Engineer: The target is an HPt domain-containing protein from Flavobacteriaceae: METPNLKVIQQYAQGDAETEKILLDIVIEEFPEEKENYYLHLEAKDSKKTQEAVHKIKHKISILGLEKSYEIANTYEANLLENNFDLQNEFHQILENITSFIASL

The starting binder is this nanobody, numbered sequentially: QVQLQESGGGLVQAGGSLRLSCAASGTISKIRSMGWYRQAPGKEREFVATINRYRNTAYADSVKGRFTISRDNAKNTVYLQMNSLKPEDTAVYYCAVKLSYYTEDLYWGQGTQVTVSS

Modelled complex:
């Protein structure tokens, strides 16, 4: 299972610990609402709004160094544009991996 | 255990307005979203609107621009303001809560009748 990490954040911060904390704090603060908004639109079966929610969450997937998960999210996003929900369960597992990572901090 | 109490249904002329309320009590800390579904005679129950604790909202296409969902977190109550009502909106409206993202299970109120006459 692919594990979230801080390598991308560290690259963006260029070794500045304060910048690393700011970037990580943004992820911690924003991800929970992004996750709940995704499930809200999924409940409505609104594939376009669900795709937009996935697109927003991809930024968090990327900054947490989740390269394989990012490709899954890309494919799921493309599926949603075609009103296709394939890879929904795989995407939900990615959300739980990130949730667990944030809780461990 | 969550308990749901709907109110606000009734008879209204086309073009009129109604406001539905649903108060939740009991084990409310587990509620992820609250919303409304409706069932017209002889039809399947269909999604109307939902709102989460961040006040993000989603609506069925058939009600966008006419219905507004809102919530009062202090009272654990959601409201559905229904404007520009049409005969096609006639249905039993059910309050529904989602307690988990990992199942499609919804927990339902008893329903309130909305009847829109022409």
């Amino acid at each position: 299972m692919e594990t979230p990490n801080l390598k991308v954040i560290q690259q963006y911060a260029q070794g500045d610990a304060e910048t690393e904390k700011i970037l990580l704090d943004i992820v911690i603060e924003e991800f929970p609402e992004e996750k709940e908004n995704y499930y809200l639109h999924l409940e409505a079966k609104d594939s376009k709004k669900t795709q937009e929610a996935v697109h927003k969450i991809k930024h968090k997937i990327s900054i947490l160094g989740l390269e394989k998960s990012y490709e899954i999210a890309n494919t799921y996003e493309a599926n949603l544009l075609e009103n296709n929900f394939d890879l929904q369960n795989e995407f939900h597992q990615i959300l739980e991996n990130i949730t667990s990572f944030i809780a461990s901090l | 255990q969550v308990q749901l109490q709907e109110s606000g249904g009734g008879l209204v002329q086309a073009g009129g307005s109604l406001r539905l309320s649903c108060a939740a009590s009991g084990t409310i800390s587990k509620i992820r979203s609250m919303g409304w579904y409706r069932q017209a005679p002889g039809k399947e129950r269909e999604f109307v609107a939902t709102i989460n604790r961040y006040r993000n909202t989603a609506y069925a296409d058939s009600v966008k621009g006419r219905f507004t969902i809102s919530r009062d977190n202090a009272k654990n109550t959601v409201y559905l303001q229904m404007n520009s009502l049409k005969p096609e909106d006639t249905a039993v409206y059910y309050c529904a809560v989602k307690l988990s993202y990992y199942t499609e299970d919804l927990y339902w109120g008893q329903g309130t009748q909305v009847t829109v006459s022409s």

Analyst: All structures and binding effects here are predicted by computation, not measured in a laboratory.

Engineer: The first candidate changes the binder with p.Asn56Val, p.Tyr102Phe and p.Glu104Asp. What do the original residues touch, and how does it fare?

Analyst: In CDR2, Asn56 hydrogen-bonds to target Glu33 and rests against target Asn37. In CDR3, Tyr102 hydrogen-bonds to target Glu96, and Glu104 grazes target Lys45. Computed binding goes down. Val56 and Phe102 still touch the target but lose those bonds, and Asp104 has no lasting contact. The missing polar groups may outweigh a new bond from binder Asn52 to target Asn37.

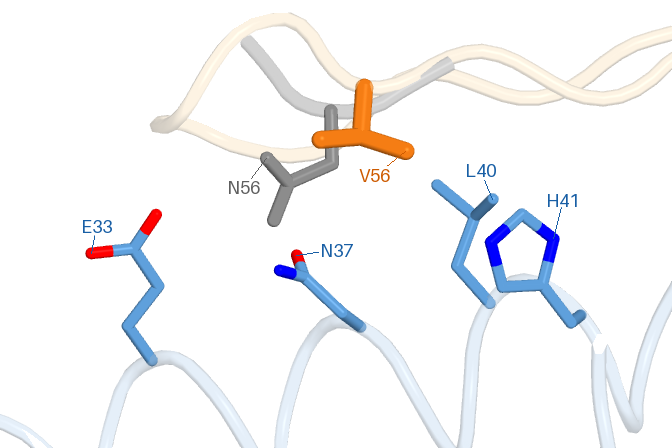
The change p.Asn56Val, old side chain gray and new orange, with target Glu33, Asn37, Leu40 and His41 in blue. These views use one predicted model apiece and draw its polar contacts as dashes; a bond that most other predictions lack is treated as absent in the text.

Engineer: Back on the starting design, what about p.Tyr54Asp?

Analyst: This CDR2 ring lies against target Pro32, Glu33 and Glu36. The change is expected to hurt badly, and no reliable bound arrangement emerges. Aspartate removes the broad ring and brings negative charge toward two glutamates, which probably repel it.

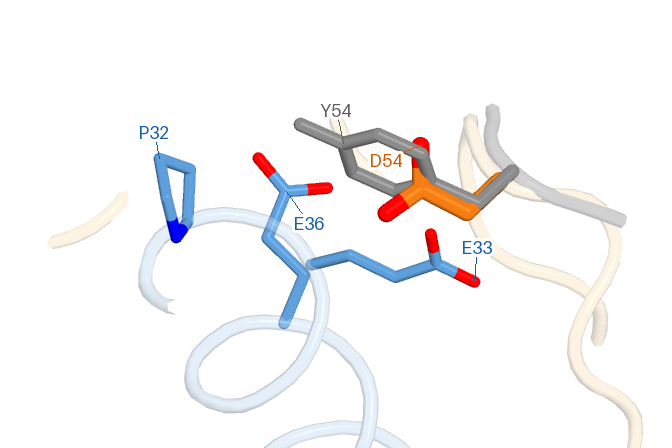
The change p.Tyr54Asp, overlaid on the earlier pose, with target Pro32, Glu33 and Glu36.

Engineer: How do p.Arg32Glu, p.Asn52His and p.Asn56His do together?

Analyst: Arg32 in CDR1 brushes target Glu36, Asn52 in CDR2 touches target Leu40, and Asn56 bonds to target Glu33. Computed binding goes down sharply, leaving the binder's placement uncertain. Another acid near this acidic helix could be responsible, as could crowding by the histidines.

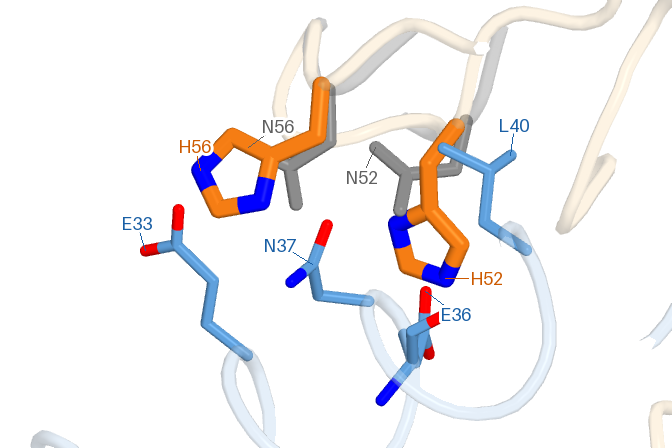
The changes p.Asn56His and p.Asn52His, overlaid on the earlier pose, with target Glu33, Glu36, Asn37 and Leu40.

Engineer: And p.Asn52Ser alone, at that contact with target Leu40?

Analyst: It is expected to hurt greatly. There is no trustworthy pose to inspect, but serine is shorter and lacks the amide, which suggests that being small and polar is not enough here.

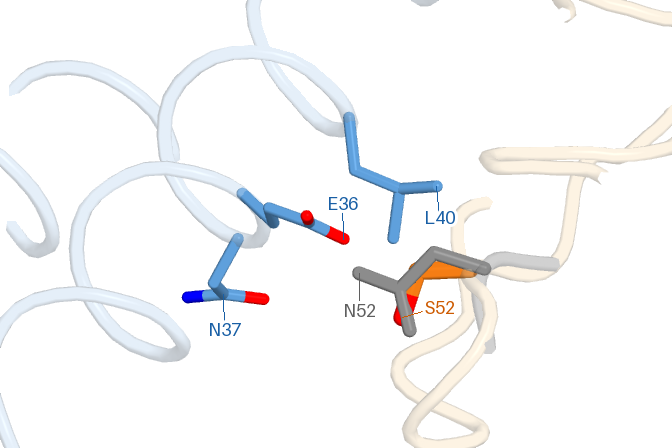
The change p.Asn52Ser, overlaid on the earlier pose, with target Glu36, Asn37 and Leu40.

Engineer: What does p.Arg53Tyr do?

Analyst: Arg53, in CDR2, forms a salt bridge with target Glu36. With tyrosine, computed binding goes down. The ring finds no steady partner, and although binder Asn52 and Asn56 gain hydrogen bonds to target Asn37, these apparently do not make up for the lost charge pair.

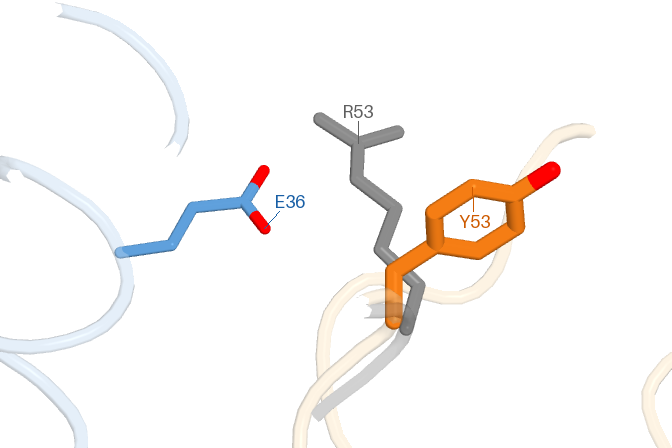
The change p.Arg53Tyr with target Glu36.

Engineer: What happens with p.Thr50Lys, p.Ala58Met and p.Tyr102Asn?

Analyst: Thr50 and Ala58 in CDR2 both sit against target Leu40. Thr50 also hydrogen-bonds to target Glu43, as Tyr102 does to target Glu96. The combination is expected to hurt severely, and the model cannot place the binder reliably. Long side chains may not fit where two small ones meet the leucine, though no change is isolated.

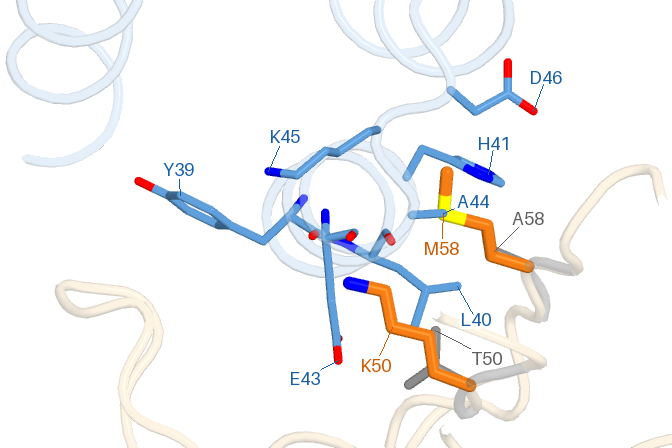
The changes p.Thr50Lys and p.Ala58Met, overlaid on the earlier pose, with target residues including Leu40, Glu43 and Ala44.

Engineer: What about p.Arg53Ile, replacing the arginine that pairs with target Glu36?

Analyst: Computed binding goes up, and this becomes the working design. Ile53 only skims target Glu36, but binder Arg32 takes over the salt bridge, while binder Asn52 and Asn56 gain hydrogen bonds to target Asn37. Tyrosine brings those same hydrogen bonds without the replacement bridge, so the likely difference is that the more compact isoleucine lets Arg32 reach the glutamate.

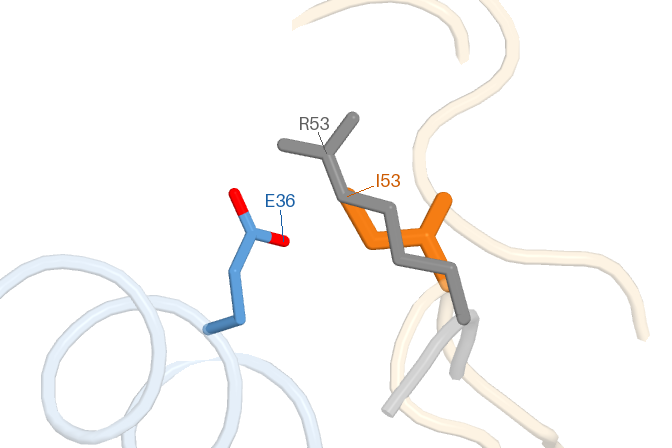
The change p.Arg53Ile with target Glu36.

Engineer: On that background, how do p.Tyr54Lys, p.Tyr101Asp and p.Tyr102Asn fare?

Analyst: Tyr54 covers the patch around target Pro32. In CDR3, Tyr101 hydrogen-bonds to target Glu36 and leans on target Tyr39, while Tyr102 bonds to target Glu96. Computed binding goes far down, with no dependable pose. Losing three rings probably strips away much of the packing, and Asp101 may be repelled by the acidic surface.

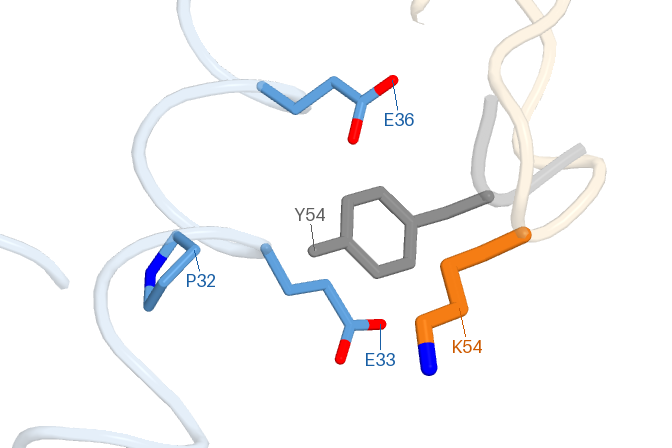
The change p.Tyr54Lys with target Pro32, Glu33 and Glu36.

Engineer: And p.Asn56Leu by itself?

Analyst: In the working design, Asn56 hydrogen-bonds to target Glu33 and Asn37. Leucine is expected to hurt a great deal. It touches target Asn37, Leu40 and His41 but makes neither bond. An amide can both donate and accept hydrogen bonds, and added nonpolar contact seems a poor substitute beside these polar partners.

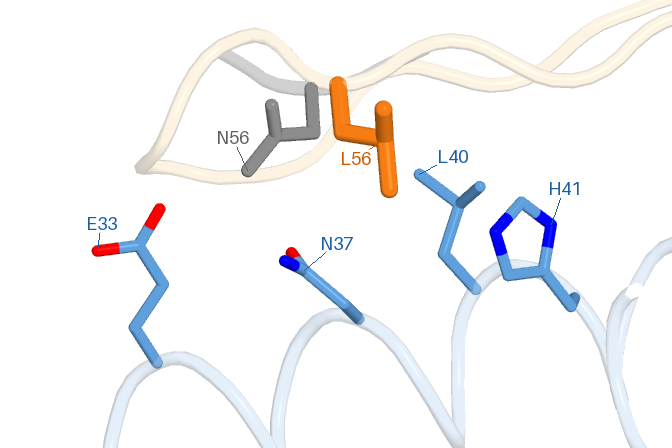
The change p.Asn56Leu with target Glu33, Asn37, Leu40 and His41.

Engineer: The next candidate has p.Arg32His, p.Tyr54Gly and p.Tyr101Trp. What follows?

Analyst: All three original residues meet target Glu36: Arg32 by a salt bridge, Tyr54 by packing and Tyr101 by a hydrogen bond. Computed binding goes down steeply, and the complex is poorly defined. Mostly neutral histidine is probably a weak stand-in for arginine, while glycine removes a ring and may loosen CDR2.

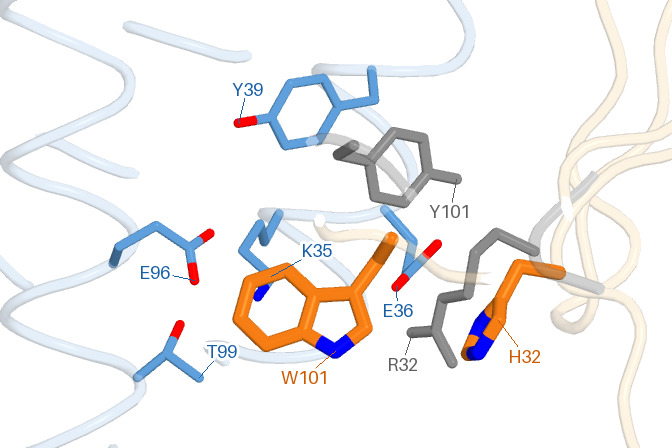
The changes p.Tyr101Trp and p.Arg32His, overlaid on the earlier pose, with target residues including Lys35, Glu36 and Tyr39.

Engineer: How about p.Ser33Asn, p.Asn52Ser and p.Tyr101Leu?

Analyst: Ser33 in CDR1 now only grazes target Glu43. Asn52 bonds to target Asn37 and touches target Leu40, and Tyr101 meets target Glu36 and Tyr39. This set is expected to hurt badly, with no credible placement. Serine at 52 is already damaging alone in the starting design, so it may be sufficient here.

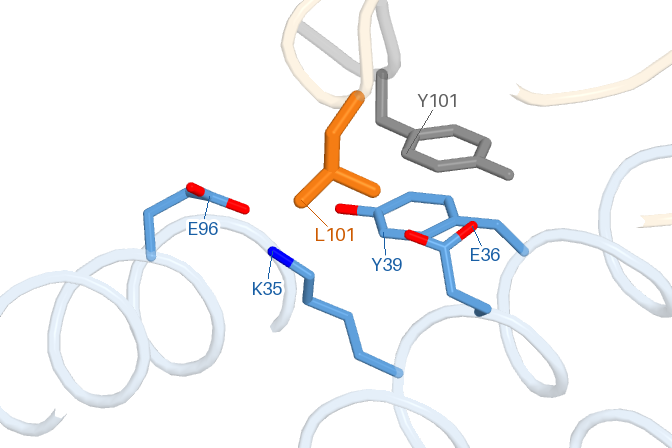
The change p.Tyr101Leu, overlaid on the earlier pose, with target Lys35, Glu36, Tyr39 and Glu96.

Engineer: What comes of p.Asn52Glu, p.Tyr101Trp and p.Tyr102Gly?

Analyst: The original residues hydrogen-bond to target Asn37, Glu36 and Glu96, respectively. Computed binding goes down heavily, and new contacts cannot be assigned. Glutamate adds length and negative charge near an acidic helix, a plausible cause, though the reshaped CDR3 could contribute.

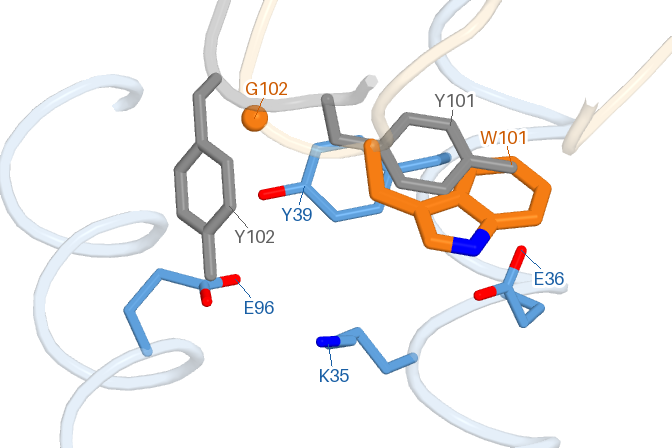
The changes p.Tyr101Trp and p.Tyr102Gly, overlaid on the earlier pose, with target Lys35, Glu36, Tyr39 and Glu96.

Engineer: And p.Thr50Ser, p.Asn52Thr and p.Tyr54Trp, all in CDR2?

Analyst: These positions follow the target helix, with Thr50 at target Leu40 and Glu43, Asn52 at target Asn37 and Leu40, and Tyr54 around target Pro32. Together the changes are expected to hurt greatly. No convincing pose remains, although each residue keeps its chemical family, which hints that this loop depends on exact size and shape.

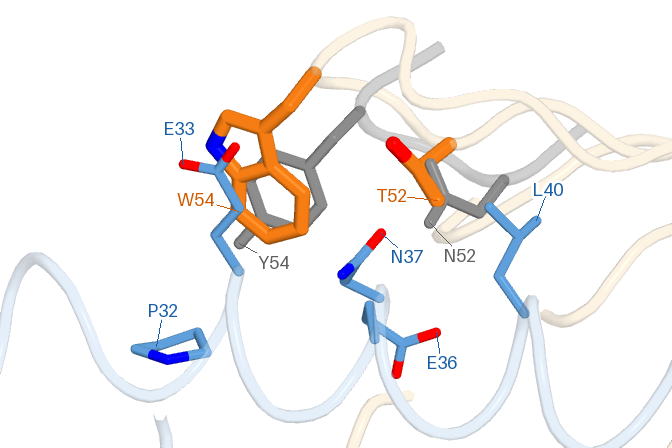
The changes p.Tyr54Trp and p.Asn52Thr with target Pro32, Glu33, Glu36, Asn37 and Leu40.

Engineer: What does p.Leu99Val do?

Analyst: Leu99, in CDR3, has no persistent contact with the target. Computed binding stays about level, so the working design keeps leucine. Valine has no partner either, which probably explains the indifference.

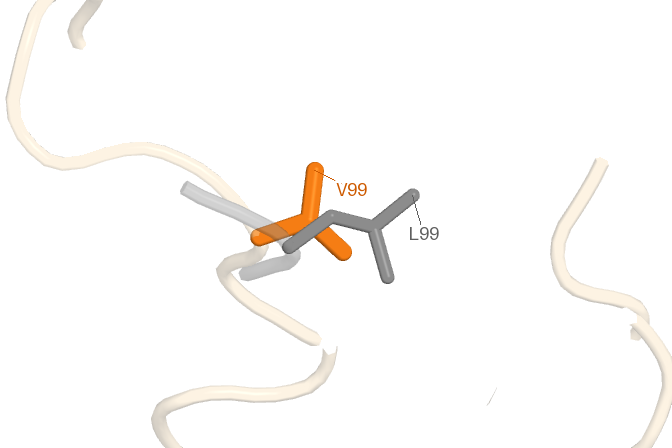
The change p.Leu99Val, with no target residue near enough to draw.

Engineer: And p.Tyr101Val, at the ring that meets target Glu36 and Tyr39?

Analyst: It is expected neither to help nor to hurt appreciably, and it is not carried forward. Val101 makes no steady contact, and binder Tyr102 also loses its packing against target Glu96. The contacts do not explain why this costs so little, but Tyr101 appears less important than its interactions suggest.

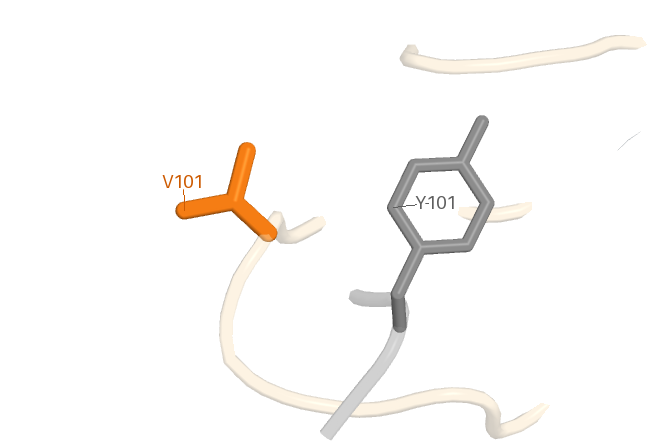
The change p.Tyr101Val, with the old binder overlaid on the new pose and no target residue near enough to draw.

Engineer: How do p.Tyr54Phe, p.Leu99Val and p.Thr103Val fare?

Analyst: Tyr54 rests on target Pro32, Glu33 and Glu36, while Leu99 and Thr103 in CDR3 have no stable partners. Computed binding goes up, and all three changes enter the working design. Phe54 keeps the same contacts, so the hydroxyl looks dispensable. Neither valine engages the target, and although p.Leu99Val alone is neutral, the contacts do not reveal where the gain arises.

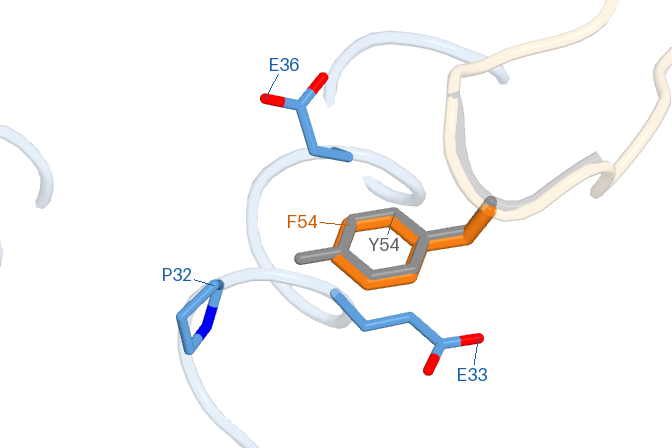
The change p.Tyr54Phe with target Pro32, Glu33 and Glu36.

Engineer: From there, what about p.Thr50Pro, p.Phe54Trp and p.Tyr102Ile?

Analyst: Thr50 bonds to target Glu43, Phe54 covers the patch at target Pro32, and Tyr102 bonds to target Glu96. This candidate is expected to hurt severely, and its bound position is unresolved. Proline may distort the backbone and tryptophan may be too bulky, but neither is tested alone.

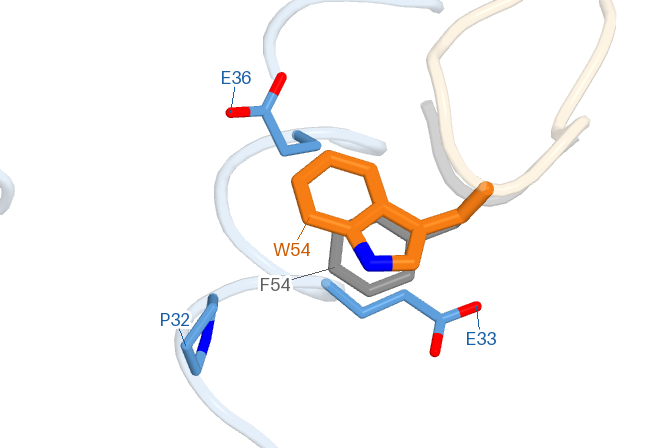
The change p.Phe54Trp, overlaid on the earlier pose, with target Pro32, Glu33 and Glu36.

Engineer: What happens with p.Lys98Arg, p.Ser100Thr and p.Asp105Leu?

Analyst: None of these CDR3 residues steadily touches the target in the working design. The set is expected to help, and it is carried forward. Arg98 forms a salt bridge with target Glu43, while Thr100 and Leu105 remain without partners. Binder Val103 now nestles against target Tyr39 and Leu42.

Contacts around target Glu43 also rearrange: binder Ser33 gains a hydrogen bond to it, binder Tyr37 and Thr50 lose theirs, and framework Phe47 stops touching it. Arginine's broad charged group suits a carboxylate and may drive the gain, but the other changes could matter by reshaping the loop or removing negative charge.

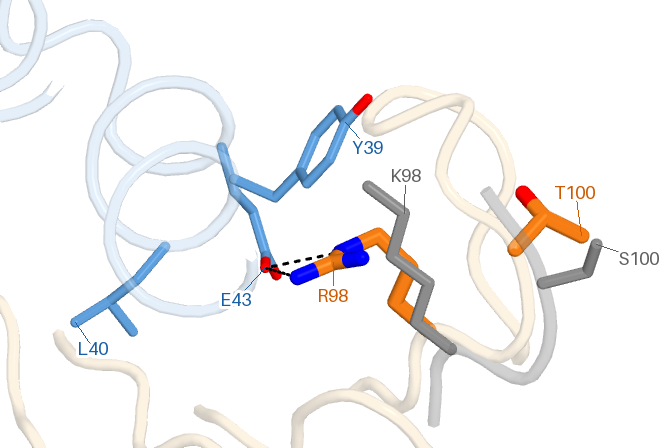
The changes p.Lys98Arg and p.Ser100Thr with target Tyr39, Leu40 and Glu43.

Engineer: And p.Asn52Trp, p.Arg98Lys and p.Val103Tyr?

Analyst: Asn52 bonds to target Asn37, Arg98 pairs with target Glu43, and Val103 fits against target Tyr39, Leu42 and Glu43. Computed binding goes down sharply, with no reliable pose. Large rings probably crowd both compact sites, and lysine may not preserve the salt bridge.

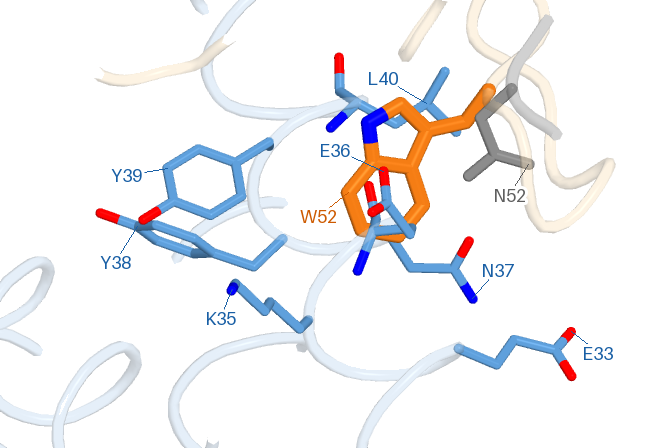
The change p.Asn52Trp, overlaid on the earlier pose, with target residues including Glu36, Asn37 and Leu40.

Engineer: Which design comes out best overall?

Analyst: It is the working design carrying p.Arg53Ile, p.Tyr54Phe, p.Lys98Arg, p.Leu99Val, p.Ser100Thr, p.Thr103Val and p.Asp105Leu. Its computed binding is far above the start, and its interface is predicted with confidence.

Its sequence is: QVQLQESGGGLVQAGGSLRLSCAASGTISKIRSMGWYRQAPGKEREFVATINIFRNTAYADSVKGRFTISRDNAKNTVYLQMNSLKPEDTAVYYCAVRVTYYVELLYWGQGTQVTVSS

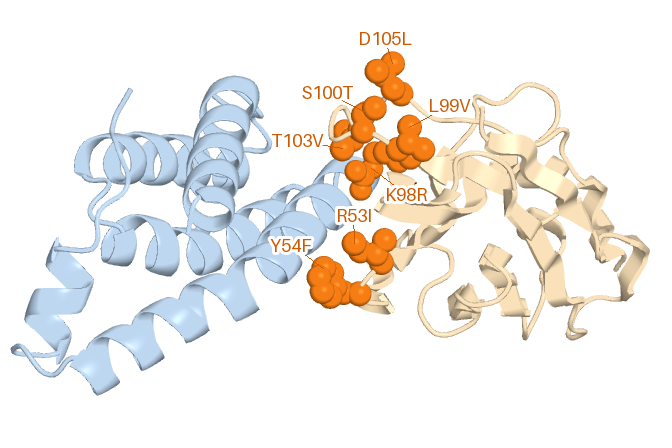
The whole final complex, target pale blue and binder pale orange, with side chains that differ from the start as orange spheres.

Engineer: What does this target want from a binder?

Analyst: The predictions favor a close fit along its acidic helix, with well-placed positive charges: binder Arg32 at target Glu36 and binder Arg98 at target Glu43. In CDR2, they favor asparagines at 52 and 56 for hydrogen bonds to target Asn37 and, from 56, target Glu33. Isoleucine is preferred to arginine or tyrosine at 53, and a phenylalanine-sized ring at 54 covers target Pro32, Glu33 and Glu36.

Compact side chains complete the modelled fit, with binder Thr50 and Ala58 against target Leu40, and binder Val103 against target Tyr39 and Leu42. Binder positions 99 and 101 both tolerate valine.

The predictions argue against aspartate at 54, serine at 52 and nonpolar replacements at 56. Less directly, because the evidence comes from combined changes, they also discourage further acids facing the helix and extra bulk at binder positions 50, 52, 54, 58 and 103.